Changes to an antibody Fv modelled against a DUF2635 protein

The target is a DUF2635 domain-containing protein from Rhodospirillaceae.

Target sequence: MFVIPAPAGADLPGTHLRVLDPDTGRALPETGAEVPATPYWLRRLAEGDVIVPAPARPRKSAQE

Starting Fv, with its heavy (H:) and light (L:) chains each numbered sequentially: VH: EVQLVESGGGLVQPGGSLRLSCAASGFDVLNRRIHWVRQAPGKGLEWVASIHALLELTSYADSVKGRFTISADTSKNTAYLQMNSLRAEDTAVYYCARGRSRSRDEPPGQPNKAFAYWGQGTLVTVSS VL: DIQMTQSPSSLSASVGDRVTITCRASQSISSGVAWYQQKPGKAPKLLIYSDSNLQSGVPSRFSGSRSGTDFTLTISSLQPEDFATYYCQQDDGDTVTFGQGTKVEIK

Nothing here is measured in a lab; every structure and every outcome is a computed prediction.

Were the binder to take on H:Arg32Tyr, the predicted result would be an improvement in binding. In CDR-H1, the arginine lies against the target's Gly48 (target residues carry no prefix), whereas the tyrosine rests on Ile51. An aromatic ring probably suits that hydrophobic side chain better than a flexible, charged arm does. H:Pro108 loses its contact with Asp49, but the balance is favorable, and this becomes the working design.

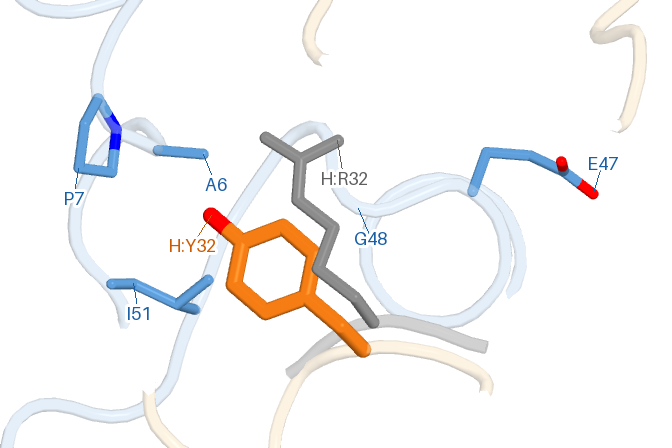
H:Arg32Tyr near Glu47, Gly48 and Ile51, with the old side chain in gray, the new one in orange and the target's residues in blue. These views use one predicted model apiece and draw its polar contacts as dashes; the discussion ignores those that don't recur across predictions.

The predicted binding call for H:His52Leu is a loss. This CDR-H2 histidine sits against Ala46 and hydrogen-bonds to the backbone of Leu45, both in a target helix. Leucine keeps the Ala46 contact but has no polar group to offer the backbone, which likely accounts for the loss. The histidine stays.

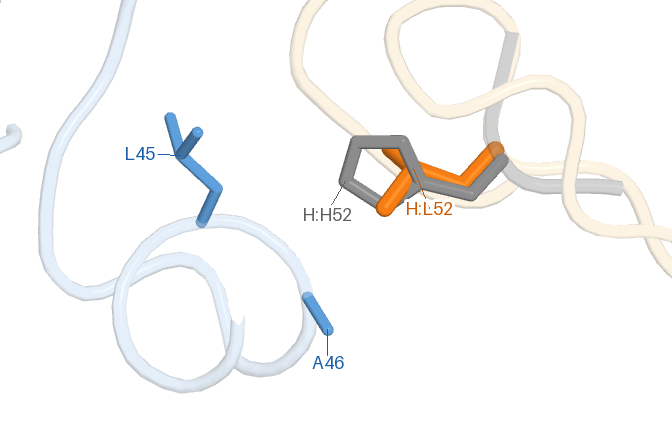
H:His52Leu beside Leu45 and Ala46.

If the binder is edited by H:Arg102His, it is expected to bind less strongly. Both residues at this CDR-H3 position lie against Leu17 and make a backbone-to-backbone hydrogen bond with Gly9. What disappears is the salt bridge to Asp49. Histidine is shorter and mostly uncharged, so I take arginine's reach and charge to be what matters, and the change is dropped.

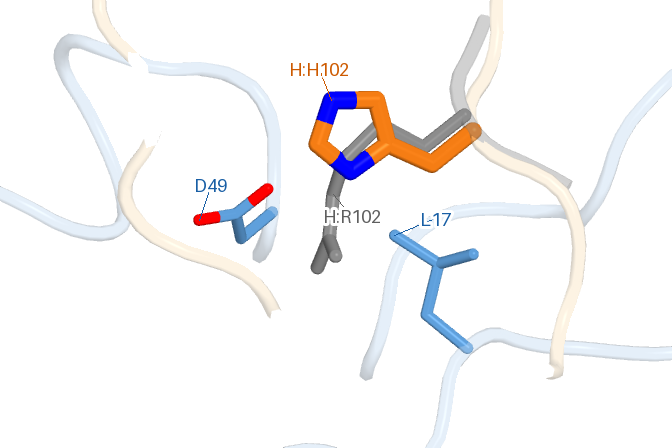
H:Arg102His with Leu17 and Asp49.

With the working design as the baseline, H:Asn31Phe sharply lowers predicted affinity. The asparagine, in CDR-H1, leans on Ile51 and hydrogen-bonds to the backbone of Val52. With phenylalanine the Fv cannot be placed reliably, so there are no new contacts to interpret. Losing a polar side chain next to exposed backbone is a plausible cause, as is the ring's bulk. The asparagine is kept.

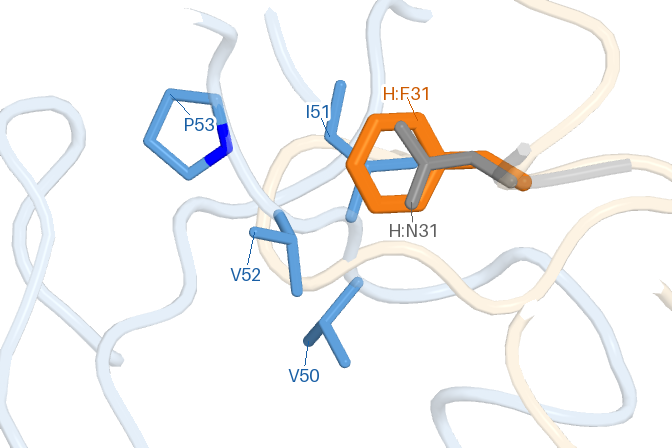
H:Asn31Phe near Ile51 and Val52, with the variant superposed on the earlier design's pose.

For H:Asn31Ser together with H:Ser101Thr, the model expects binding to fall. Serine preserves both the Ile51 contact and the bond to the Val52 backbone. In CDR-H3, H:Ser101 only brushes Pro7, Ala8 and Gly9, while threonine settles against the latter two, and H:Arg102 picks up a hydrogen bond to the Glu47 backbone. These contacts do not explain the decline, and neither change can be singled out. Both are set aside.

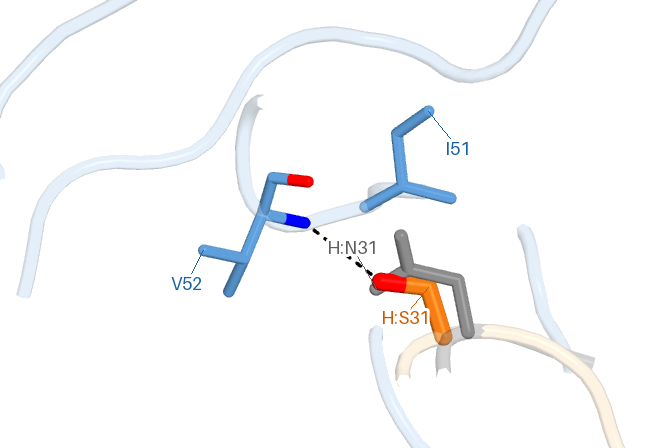
H:Asn31Ser beside Ile51 and Val52.

Set H:Tyr32Thr with H:Ser101Phe against the working design, and the variant is predicted to bind far more weakly. Threonine at 32 gives up the Ile51 contact, probably because it is too short. Phenylalanine at 101 goes beyond serine's glancing touch to lie on Gly9 and Ala10, and H:Arg104 gains contact with Thr15. Losing the tyrosine is a reasonable suspect, but both designs that enlarge H:Ser101 also fare worse, so the blame may be shared. Neither change is kept.

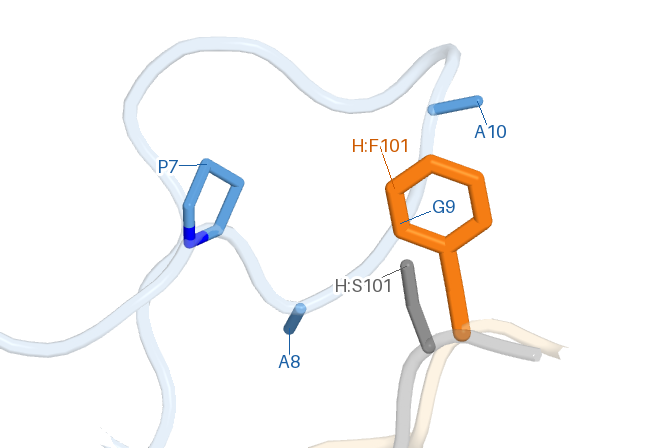
H:Ser101Phe beside the target loop from Pro7 to Ala10.

Were the binder to take on H:Arg33Lys and H:Leu55Thr, the expected result would be a large loss of binding. In the working design, H:Arg33 of CDR-H1 hydrogen-bonds to the Ala46 backbone, and H:Leu55 of CDR-H2 covers Leu45 and Ala46. The variant has no dependable pose. Lysine keeps the charge but lacks arginine's broad hydrogen-bonding head, and threonine offers less hydrophobic surface, so either could loosen the hold on this helix. The pair is discarded.

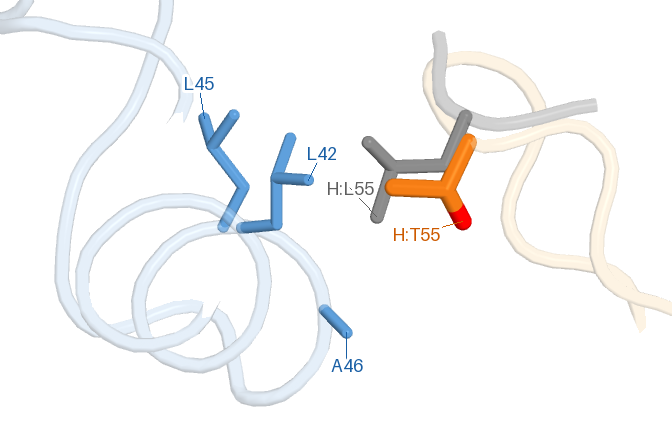
H:Leu55Thr with Leu42, Leu45 and Ala46.

The computed binding call for H:Pro111Asp is essentially no change. This CDR-H3 proline just grazes Glu47, and the aspartate makes no lasting contact with the target. A negative charge near an acidic patch might seem costly, but the position appears too peripheral for that to matter. With nothing gained, the proline remains.

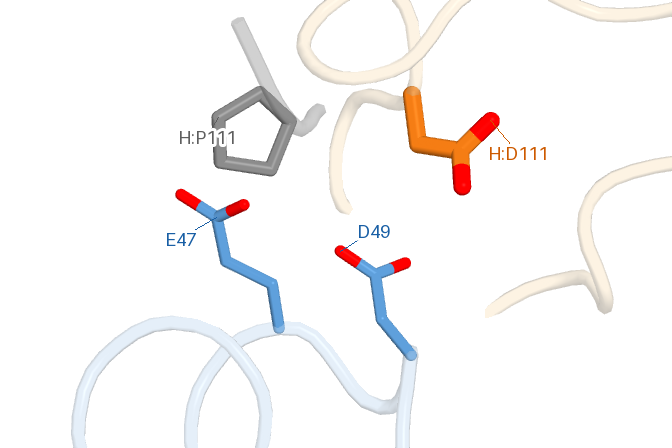
H:Pro111Asp near Glu47 and Asp49.

If the binder is edited by H:Asp28Pro and H:Ser103Ile, it is predicted to bind less strongly. Position 28, in CDR-H1, has no consistent target contact as either residue. In CDR-H3, serine at 103 lightly touches Gly9 and Leu17, and isoleucine only Leu17. The backbones of H:Gly109 and H:Asn112 gain hydrogen bonds to Arg43 and Glu47, respectively, so the contacts give no clear reason for the loss. The working design stands.

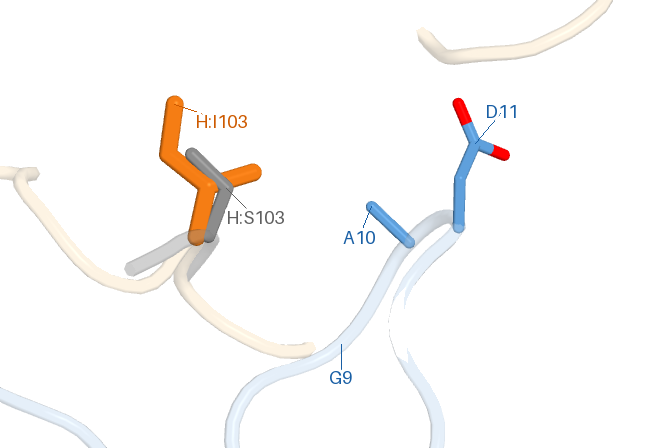
H:Ser103Ile near Gly9, Ala10 and Asp11.

Taking the working design as the baseline, H:Ser103Leu greatly lowers predicted affinity. The serine's faint contacts with Gly9 and Leu17 vanish, the leucine finds no stable partner, and the Fv shifts on the target. The change may alter how CDR-H3 sits, though the contacts do not show how. Evidently a residue can matter while scarcely touching the target. The serine stays.

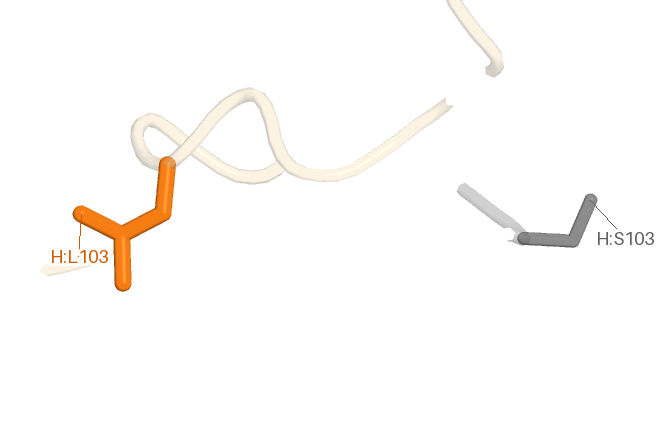
H:Ser103Leu, with the old binder superposed on the new pose and no target residue near enough to draw.

For H:Leu30Trp with H:Asn31Ile, the model expects binding to fall steeply. H:Leu30 has no regular contact with the target, whereas H:Asn31 holds Ile51 and the Val52 backbone. The variant yields no trustworthy pose, just as with phenylalanine at 31. That fits a need for a small polar residue there, although the bulky tryptophan could also disturb CDR-H1. Neither change goes forward.

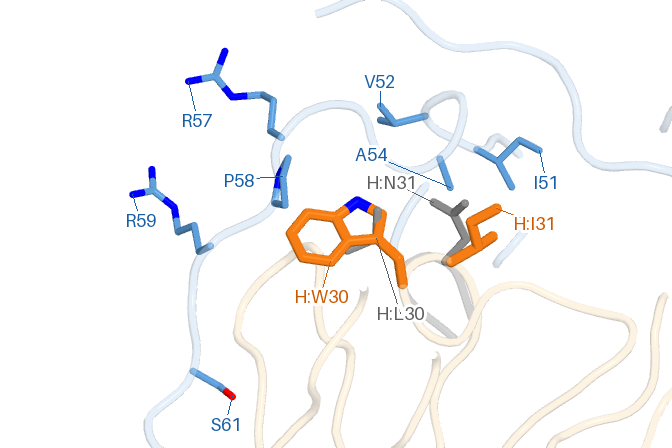
H:Leu30Trp and H:Asn31Ile near Ile51, Val52 and target residues between Ala54 and Ser61.

Compared with the working design, the variant carrying H:Asp28Pro alone is predicted to bind more weakly. Neither residue holds a contact with the target, so any explanation is indirect: proline may constrain CDR-H1, or the aspartate's charge may help at a distance from Arg57. This change could by itself account for the loss seen when it was paired with H:Ser103Ile. The aspartate is retained.

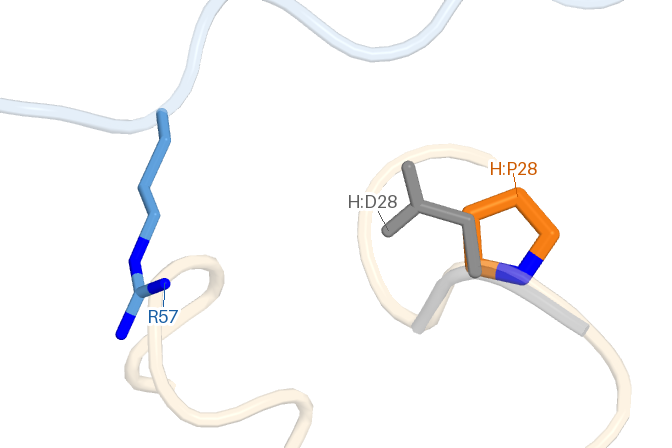
H:Asp28Pro with Arg57.

Were the binder to take on H:Glu56Val and H:Arg104Asp, the modelled result would be a large loss of binding. Position 56, in CDR-H2, stays clear of the target either way. H:Arg104, in CDR-H3, lies against Arg18, placing two positive charges close together. Aspartate removes that apparent repulsion, keeps the contact and hydrogen-bonds to the Arg18 backbone. The local chemistry looks better, so it does not explain the result, and the valine may be responsible in part or in full. Both are dropped.

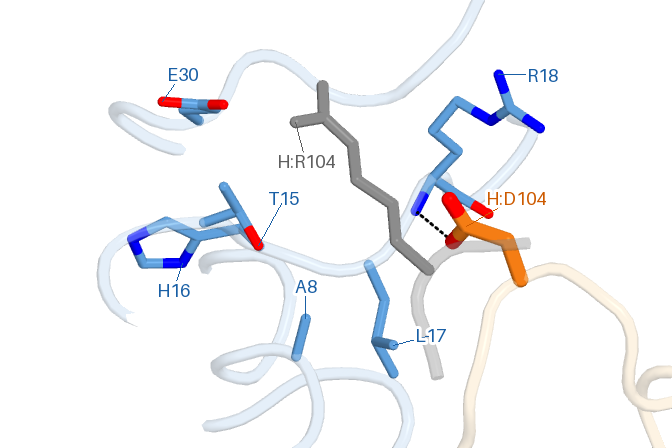
H:Arg104Asp among Thr15, His16, Leu17, Arg18 and Glu30.

The predicted binding call for H:Leu54Phe with H:Glu56Ile is a large loss. H:Leu54, in CDR-H2, nestles against Leu45 and Val52. Phenylalanine engages neither, position 56 remains out of contact, and the pose moves. The ring may be too large for the space that leucine fills. However, both designs that put a hydrophobic residue in place of H:Glu56 do badly, so that change cannot be cleared. The working design is unchanged.

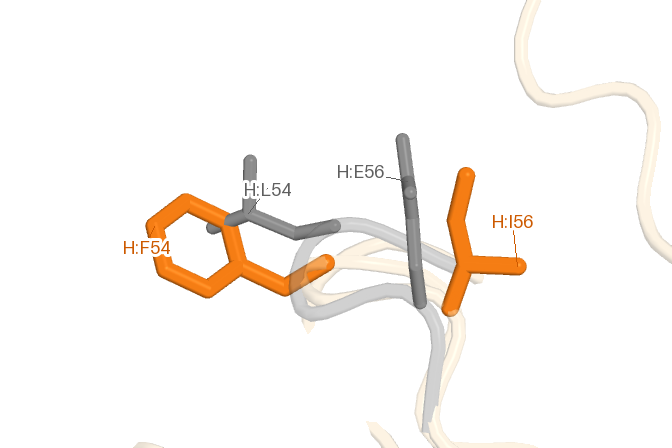
H:Leu54Phe and H:Glu56Ile, with the old binder superposed on the new pose and no target residue within drawing range.

If the binder is edited by L:Asp94Asn, it is expected to bind about as strongly. This CDR-L3 position makes no sustained target contact before or after. Removing a charge while keeping nearly the same shape seems to matter little here, and the change is not adopted.

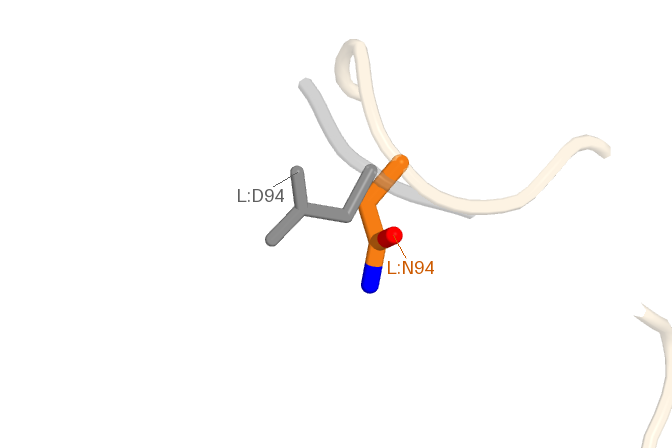
L:Asp94Asn, with no target residue close enough to show.

Against the working design, H:Leu55Val lowers predicted affinity by a wide margin. Leucine spans Leu45 and Ala46, while valine, shorter by one carbon, reaches only Leu45. Hydrophobic character alone is apparently not enough; the side chain needs the length to cover both. Threonine is similarly short, which may help explain the earlier loss with H:Leu55Thr. The leucine stays.

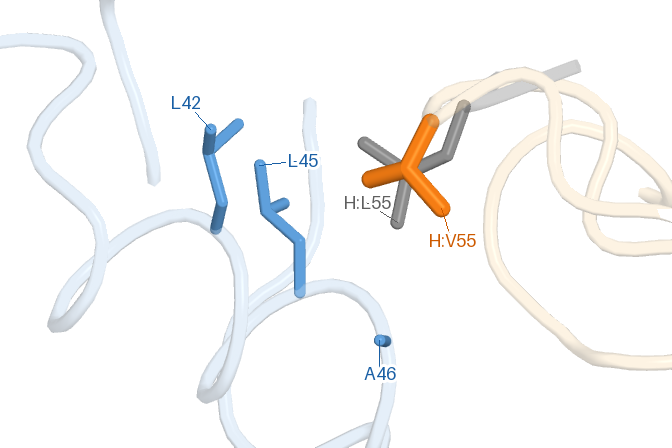
H:Leu55Val with Leu42, Leu45 and Ala46.

For H:Gly99Ile together with H:Pro108Leu, the model expects binding to rise. Neither original CDR-H3 residue has a persistent target contact in the working design. Isoleucine at 99 just reaches Glu47, and leucine at 108 lies against Val19 and Asp49. Around them, H:Tyr32 gains contact with Gly48, H:Arg102 adds a salt bridge to Glu47, and H:Arg104 forms a backbone-to-backbone hydrogen bond with Arg18. The leucine supplies a hydrophobic partner for Val19, but replacing a glycine and a proline could also reshape the loop, so I cannot divide the credit. Both changes enter the working design.

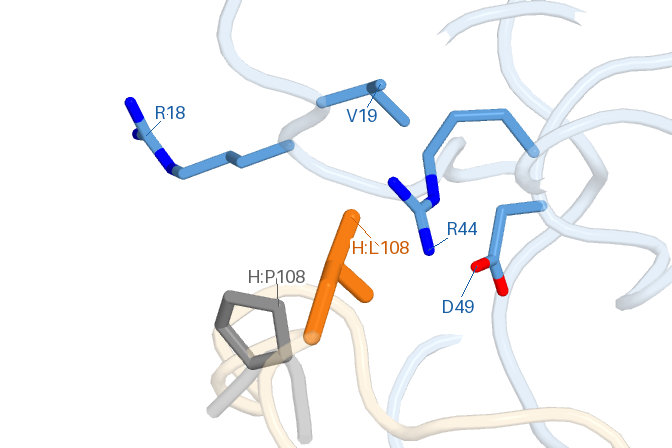
H:Pro108Leu with Arg18, Val19, Arg44 and Asp49.

Comparing H:Ser103Tyr plus L:Ser56Tyr with this working design, the two are predicted to bind about the same. Tyrosine at H:103 skims Ala8, Gly9, Asp11 and Leu17, just as serine does. In CDR-L2, the hydrogen bond from L:Ser56 to Asp11 gives way to a packing contact with the same residue, and H:Arg102 loses its bridge to Glu47. Small gains and losses may cancel. Since a tyrosine is tolerated at H:103 in this setting, bulk alone is a poor explanation for the earlier leucine result. Neither change is kept.

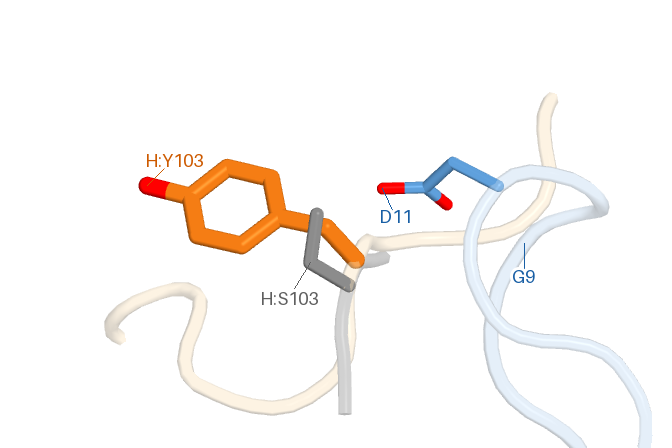
H:Ser103Tyr near Gly9 and Asp11.

The best design overall carries H:Arg32Tyr, H:Gly99Ile and H:Pro108Leu. It is predicted to bind far better than the starting Fv, and its interface is modelled with confidence.

Final Fv: VH: EVQLVESGGGLVQPGGSLRLSCAASGFDVLNYRIHWVRQAPGKGLEWVASIHALLELTSYADSVKGRFTISADTSKNTAYLQMNSLRAEDTAVYYCARIRSRSRDEPLGQPNKAFAYWGQGTLVTVSS VL: DIQMTQSPSSLSASVGDRVTITCRASQSISSGVAWYQQKPGKAPKLLIYSDSNLQSGVPSRFSGSRSGTDFTLTISSLQPEDFATYYCQQDDGDTVTFGQGTKVEIK

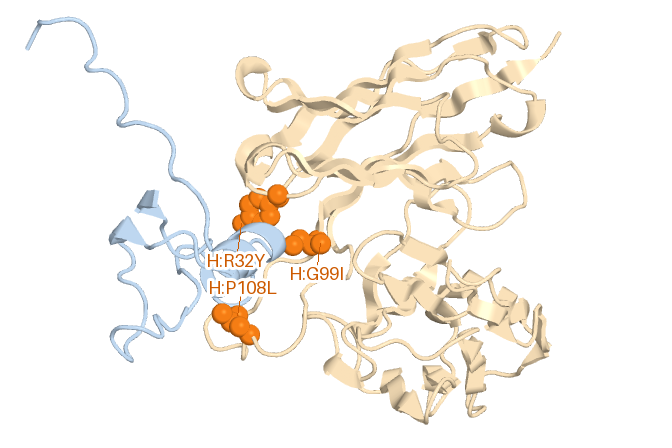
The whole final complex, with the target in pale blue, the binder in pale orange and the side chains that differ from the start as orange spheres.

The predictions favor a heavy chain that closely fits the target from Leu45 to Val52. On the hydrophobic side chains, that means an aromatic ring at H:32 against Gly48 and Ile51, leucine at H:54 against Leu45 and Val52, and a full-length leucine at H:55 across Leu45 and Ala46. The backbone of the same stretch calls for polar partners: H:His52 for Leu45, H:Arg33 for Ala46 and H:Asn31 for Val52.

In CDR-H3, the models favor a long, positive side chain at H:102 to reach Glu47 and Asp49, and the pairing of H:Ile99 with H:Leu108, the latter covering Val19 and Asp49. Arg18 is held by the backbone of H:Arg104 and a salt bridge from H:Asp105, a position not varied here. The light chain contributes little beyond the hydrogen bond from L:Ser56 to Asp11.

The predictions argue against hydrophobic replacements for the backbone-binding residues at H:31 and H:52, shortening H:55, and giving up the charge at H:102. They also disfavor proline at H:28 and leucine at H:103, and suggest caution at H:Glu56 and H:Ser101, although all four positions hardly meet the target. Extra contacts or a tidier charge pairing do not, on their own, ensure better predicted binding.